# Reshaping a minibinder for ORF59

The surface this binder covers on ORF59, a protein from Lactobacillales, is mostly helical. It runs from an aromatic patch near the N-terminus along a stretch of mixed greasy and charged side chains, with a few loops at its edges.

Target sequence: MPSIKFDDFYHNYTKSPERKAAVEQFEEQLKASVLLSELREREDYTQKELAELAGTSQSTVARIESGTMNVTFDTLAHIVNAMGYKLEFNITHL

Starting binder, 65 residues with three helices: MKEIKIDPEQEKSKAIKKAFRSLEDIDEDDSETVVVILIVLAKYVKDDDELVEYLLKEILKYLKQ

The two are predicted to dock like this:
Amino acid sequence: MPSIKFDDFYHNYTKSPERKAAVEQFEEQLKASVLLSELREREDYTQKELAELAGTSQSTVARIESGTMNVTFDTLAHIVNAMGYKLEFNITHL
Amino acid sequence: MKEIKIDPEQEKSKAIKKAFRSLEDIDEDDSETVVVILIVLAKYVKDDDELVEYLLKEILKYLKQ
């Protein structure tokens, strides 16, 4: 059986707009997860301390940082603001 | 106002770790989500031909389900 290169697979897989959107959405959720954990660690907060500071639950912070949940903009911004940061967006052309 | 820049290589490394952890938390019966996670992992590790080949084999396995 001839091997399939990932780039050829990916190109064909993402011909579906729904599949392409799912992949891109997960990539963005990972970026948000990395951002939150980096910010929390730099400010020297545990997940529990950050949750208390933000007035939310420790499980909410943990789920955002694990990258396994859809986080709303309001929720992410609220937590980021609690640490003294402002969430800003850049939009680029695909 | 504070501004934080994340080193691109550090961001990549942490994203890979978090994607693996997401895979551990996902119900294996959710093949569609598993495939998405595996695809994103393959995109991050494109320089590792052996790992990319392994990930592609796993992707194809879950697409058969």

Nothing here has been made or tested, so every structure and binding effect is a prediction. Each candidate applies a few swaps to the parent sequence, the best binder so far, and is compared with it.

## Q10R, A15L and K46W

In helix 1, Q10 hydrogen-bonds to target E38 and A15 grazes target L30 and V34. Loop residue K46 pairs with target D7. What happens to binding with these swaps?

Prediction: Binding stays put.

R10 forms salt bridges with target E38 and E41, and L15 packs on target L30, but W46 loses the D7 pairing. Gains and losses may cancel.

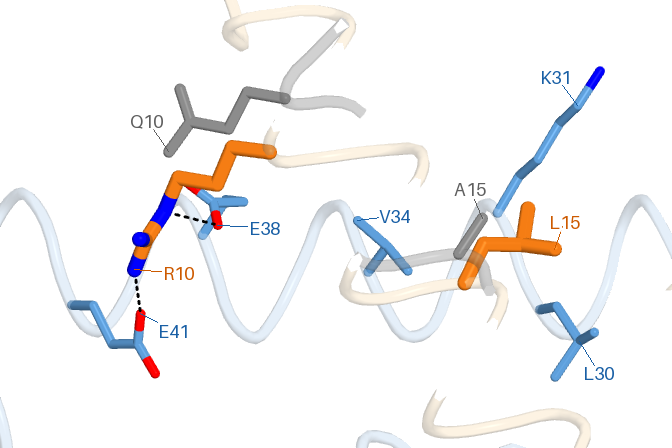
Q10R and A15L near target L30, V34, E38 and E41, with old side chains gray, new ones orange and target residues blue. In every panel, a dashed line is a polar contact in that particular model; some don't hold up in repeat predictions, and the text doesn't count them.

## K46A, V52S and L56F

K46 pairs with target D7, while in helix 3, V52 rests on target F6 and L56 on target I4 and F9. Would these swaps make a better binder?

Prediction: Probably not; it looks unchanged.

A46 and S52 give up their partners, while F56 lies against target K5, F6 and F9. The D7 salt bridge seems dispensable.

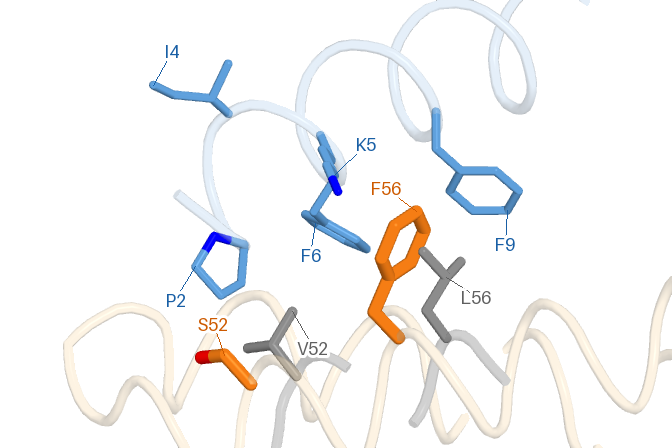
L56F and V52S beside target I4, F6 and F9.

## K14M and L63Y

Helix 1's K14 packs on target V34 and forms salt bridges with target E38 and E41. Near the binder's end, L63 touches target F9. Do the swaps tighten or loosen the modelled complex?

Prediction: They tighten it, and this becomes the parent sequence.

M14 keeps the packing without the charge, and Y63 reaches both F9 and Y13 on the target. Broader aromatic contact or greasier cover for V34 could be responsible.

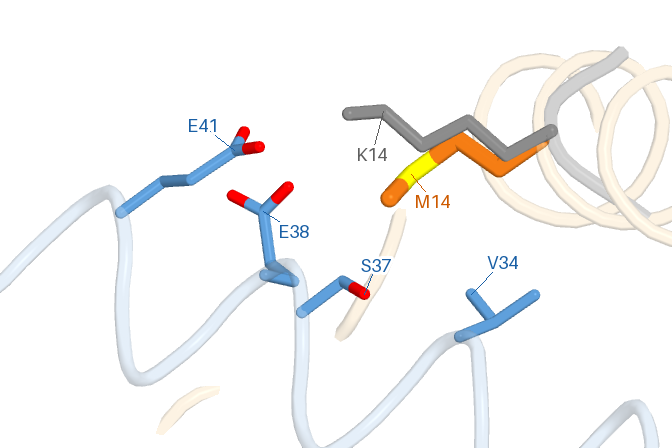
K14M beside target V34, E38 and E41.

## M1W, A15M and S22M

The binder's M1 touches target K86, and A15 grazes target L30 and V34. In helix 1, S22 meets target F26 and hydrogen-bonds to the S66 backbone. Does this candidate give the target a stronger partner?

Prediction: No, an equivalent one.

W1 spreads around target Y85, M15 covers target L30, K31 and V34, and M22 trades its hydrogen bond for packing on target G67. More contact need not mean a better design.

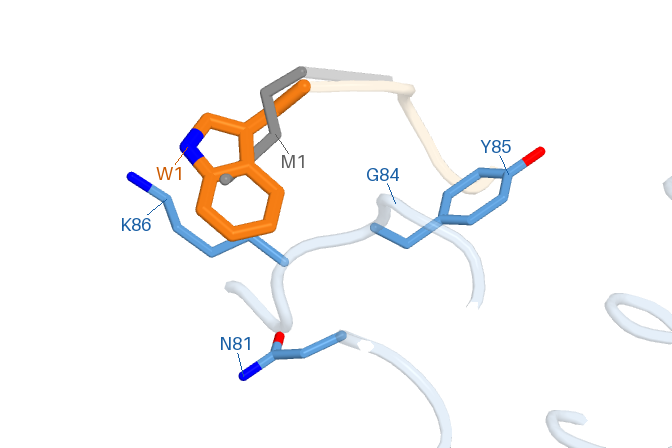
M1W against target N81, G84, Y85 and K86.

## A15H and A42N

A15 only brushes target L30 and V34, and helix 2's A42 sits against target F6. What do these swaps do to binding?

Prediction: They weaken it.

H15 packs on L30 and V34, and N42 still meets F6, but several hydrogen bonds elsewhere disappear. Polar groups may be poorly suited to these greasy spots.

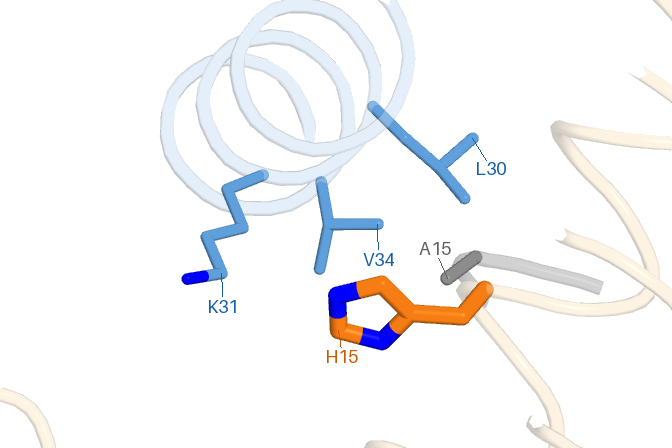
A15H near target L30, K31 and V34.

## E3D and K43R

The binder's E3 skims target Y85. Helix 2's K43 packs on target F6 and Y10, hydrogen-bonds to Y10 and pairs with target E27. With both swapped, what happens to binding?

Prediction: Binding stays put.

D3 has no steady partner. R43 loses the hydrogen bond but keeps the aromatic packing and salt bridge, so either long cation appears to serve.

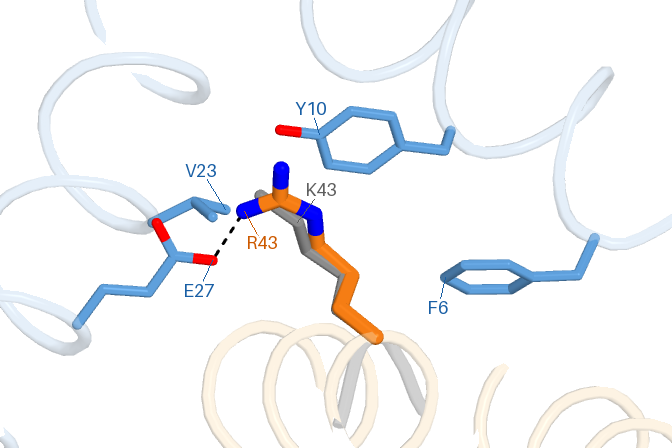
K43R among target F6, Y10 and E27.

## E3T and A15L

E3 lies lightly on target Y85, and A15 on target L30 and V34. Would these replacements improve the binder?

Prediction: Probably not; it looks unchanged.

T3 makes no lasting contact, and L15 packs on target L30 and K31. Binder A19 slips off target F26, perhaps offsetting that gain.

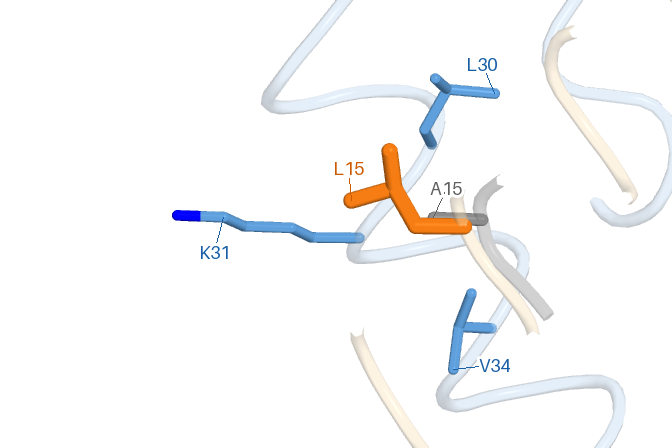
A15L beside target L30, K31 and V34.

## E32V and I39L

In helix 2, E32 grazes target Y13, while I39 nestles among target F6, F9, Y10, Y13 and V23. Do the swaps tighten or loosen the modelled complex?

Prediction: They loosen it.

V32 still only grazes Y13. L39 keeps the aromatics but loses V23, and binder K43 comes away from Y10. The pocket may prefer isoleucine's branching, though losing the charge at 32 could also matter.

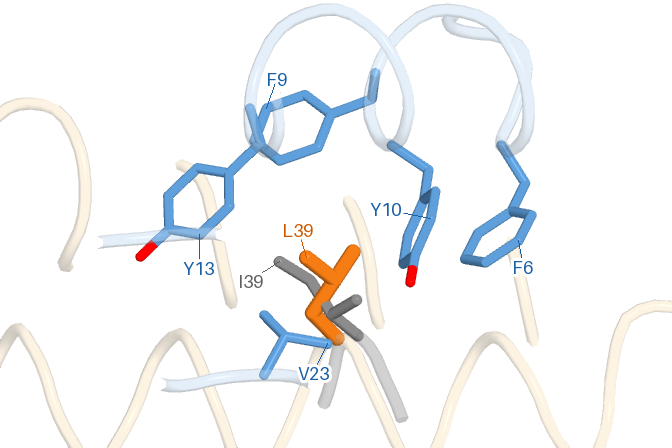
I39L amid target F6, F9, Y10, Y13 and V23.

## I4M and L56M

In the binder's opening loop, I4 packs on target L39, R42 and Y85. L56 rests on target I4 and F9. Do methionines here make a stronger partner?

Prediction: No, an equivalent one.

Both keep the old contacts, M4 adding target E38 and M56 adding target F6. These sites seem to accept flexible greasy chains.

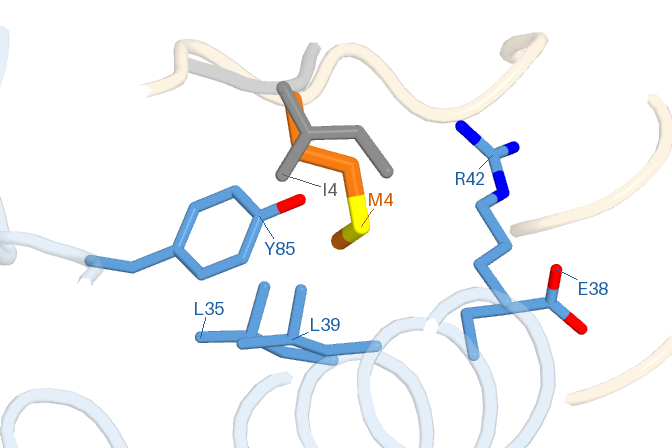
I4M near target E38, L39, R42 and Y85.

## Q10K, A15M and K43R

Q10 hydrogen-bonds to target E38, A15 brushes target L30 and V34, and K43 spans target F6, Y10 and E27. What does this combination do to binding?

Prediction: It strengthens binding, and becomes the parent sequence.

K10 forms a salt bridge with E38, M15 covers target L30, K31 and V34, and R43 holds E27, joined by binder Y44. A15M and K43R each appeared in candidates that made no difference, which points to K10 or the combination without isolating either.

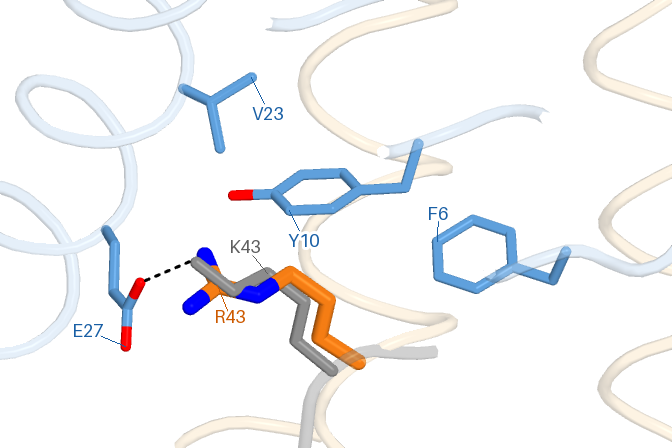
K43R with target F6, Y10, V23 and E27.

## I6L, I59V and Y63D

Loop residue I6 packs on target E38, helix 3's I59 on target F6 and F9, and Y63 on target F9 and Y13. What happens to binding after these swaps?

Prediction: Binding decreases.

L6 keeps its contact, but V59 loses F6, and D63 exchanges aromatic packing for a salt bridge with target R19. Uncovering the aromatic patch is the likely cost.

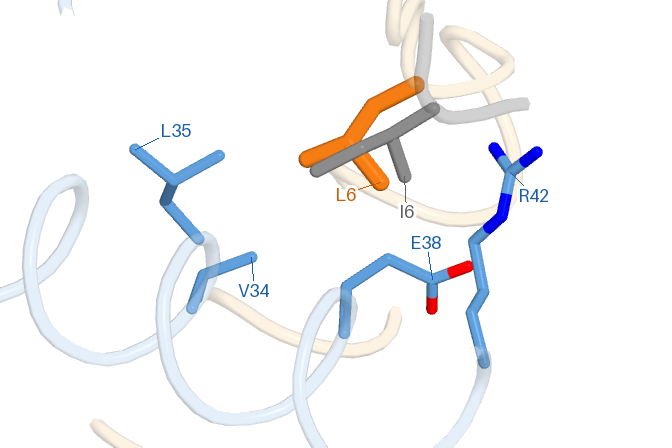
I6L near target L35 and E38.

## K18I and A19K

Helix 1's K18 packs on target S33 and V34 and hydrogen-bonds to target S37 and the E65 backbone. Neighboring A19 skims target L30. Would these swaps make a better binder?

Prediction: Probably not; it looks far worse.

Neither new residue holds steady contact with the target. Isoleucine cannot supply lysine's reach or hydrogen bonds, and a bulky charge at 19 may push the helix away.

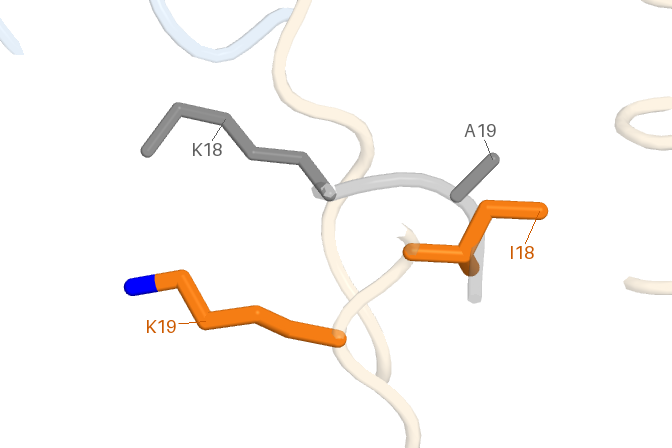
K18I and A19K with the old binder laid onto the new pose, where no target residue is close enough to draw.

## M15Q, V36I and L56Y

M15 covers target L30, K31 and V34, helix 2's V36 meets target A22, V23 and F26, and L56 touches target I4 and F9. Do the swaps tighten or loosen the modelled complex?

Prediction: They loosen it.

Q15 retains only L30, I36 keeps valine's partners, and Y56 lies on target K5, F6 and F9. Phenylalanine was tolerated at 56, so suspicion falls on the added hydroxyl or the polar Q15.

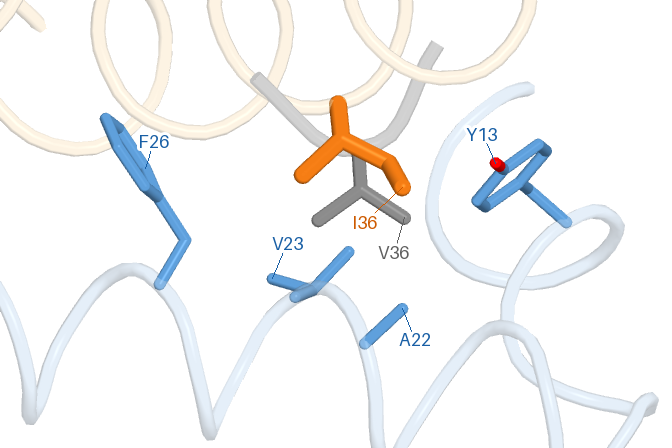
V36I against target A22, V23 and F26.

## D29E, V40L and V45L

Helix 2's V40 packs on target F26 and E27, while binder D29 and V45 have no steady target partners. Is this candidate a stronger partner?

Prediction: No, an equivalent one.

L40 also reaches target V23, and the other two stay unengaged. There seems to be room at 40, but little reward for filling it.

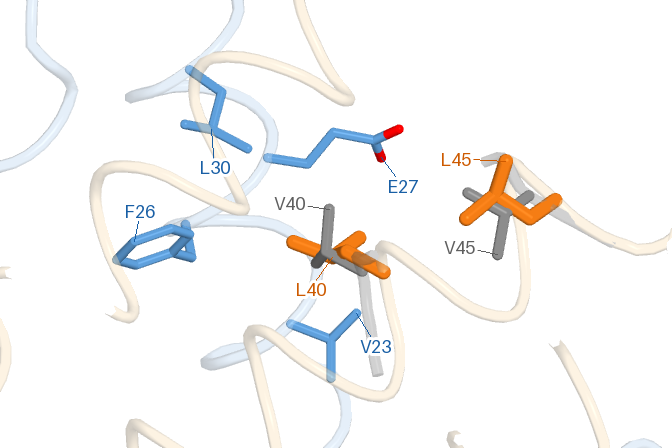
V40L and V45L, shown with target V23, F26 and E27.

## S22V and I37M

S22 touches target F26 and, in this parent sequence, hydrogen-bonds to the target G67 backbone. Helix 2's I37 also meets F26. What do these swaps do to binding?

Prediction: They weaken it.

V22 packs on F26 and G67 without the hydrogen bond, M37 adds target L30, and binder V40 loses F26. An earlier candidate tolerated methionine at 22, so valine's rigid branching may matter more than the missing bond.

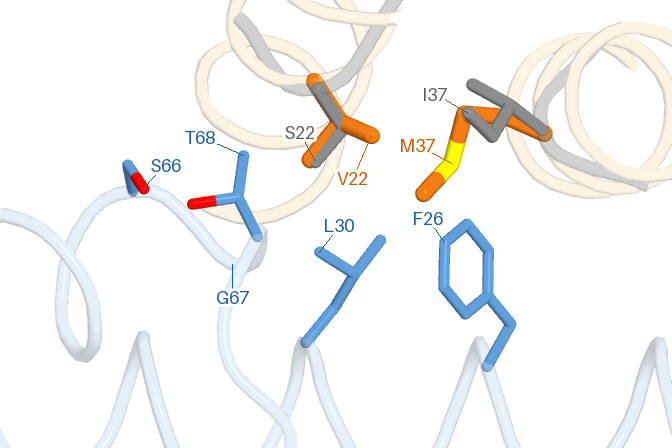
S22V and I37M around target F26, L30 and G67.

## E11K, D29E and V36I

Helix 1's E11 brushes target K31 and V34, D29 is unengaged, and V36 packs on target A22, V23 and F26. What happens to binding with this set?

Prediction: Binding stays put.

K11 puts a positive charge near target K31 at no apparent cost, E29 stays free, and I36 keeps the same partners. V36I thus looks an unlikely cause of the earlier decline.

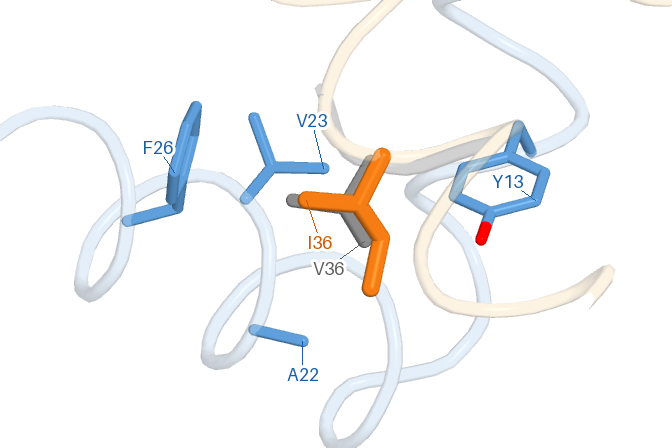
V36I beside target A22, V23 and F26.

## I4M, E53R and L60F

Binder I4 packs on target L39 and Y85. In helix 3, E53 has no steady target contact and L60 touches target F9. Would these swaps improve the binder?

Prediction: Probably not; it looks unchanged.

M4 leaves Y85 and gains target L35, E38 and R42, R53 stays free, and F60 adds target P2 and I4. The contacts do not explain why this extra packing brings nothing.

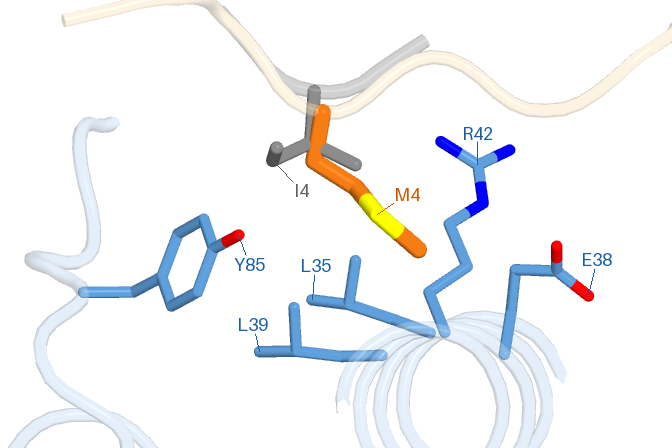
I4M among target L35, E38, L39 and R42.

## I6K, S22V and Y63K

I6 rests on target E38, S22 meets target F26 and the G67 backbone, and Y63 covers target F9 and Y13. Do the swaps tighten or loosen the modelled complex?

Prediction: They loosen it.

K6 loses contact, V22 again packs without hydrogen bonding, and K63 gives up Y13 while bringing a like charge near target R19. Any of these could contribute.

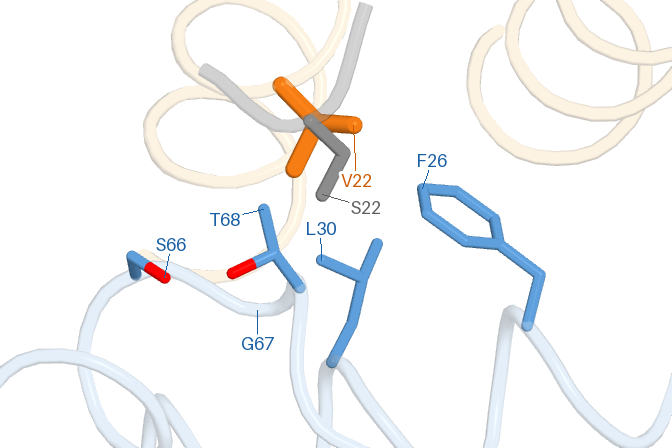
S22V near target F26, S66 and G67.

## What ORF59 wants from a binder

The best design carries Q10K, K14M, A15M, K43R and L63Y. It is predicted to bind far better than the start, with a confidently modelled interface.

Final binder: MKEIKIDPEKEKSMMIKKAFRSLEDIDEDDSETVVVILIVLARYVKDDDELVEYLLKEILKYYKQ

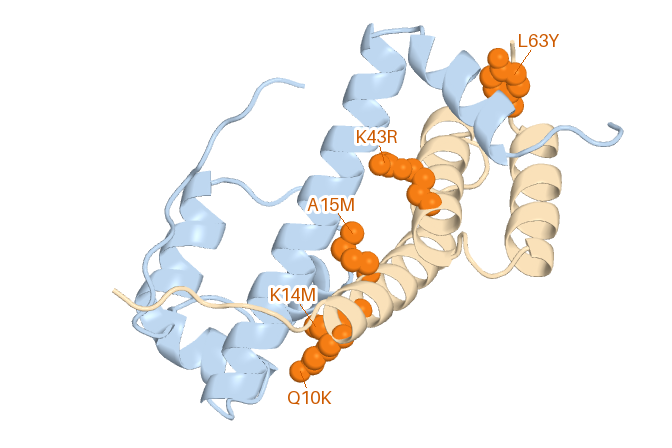
The final complex, with the target pale blue, the binder pale orange and side chains that differ from the start as orange spheres.

The predictions favor hydrophobic cover for the target's aromatic patch of F6, F9, Y10 and Y13: isoleucine at binder positions 39 and 59, alanine at 42 and tyrosine at 63. Greasy side chains at 36, 37 and 40 cover target F26, while methionines at 14 and 15 suit the stretch around target V34.

Around that core, the models favor lysine at binder 18 for target S37 and the E65 backbone, small residues at 19 and 22, and cations at 10 and 43 facing target E38 and E27. Binder positions 3, 4, 29 and 46 look forgiving.

Since swaps came in groups, the warnings are inferences. The predictions argue most strongly against replacing the binder's K18 and A19 together, and also against charge at 63, valine at 22, leucine at 39 and polar side chains at 15 or 42.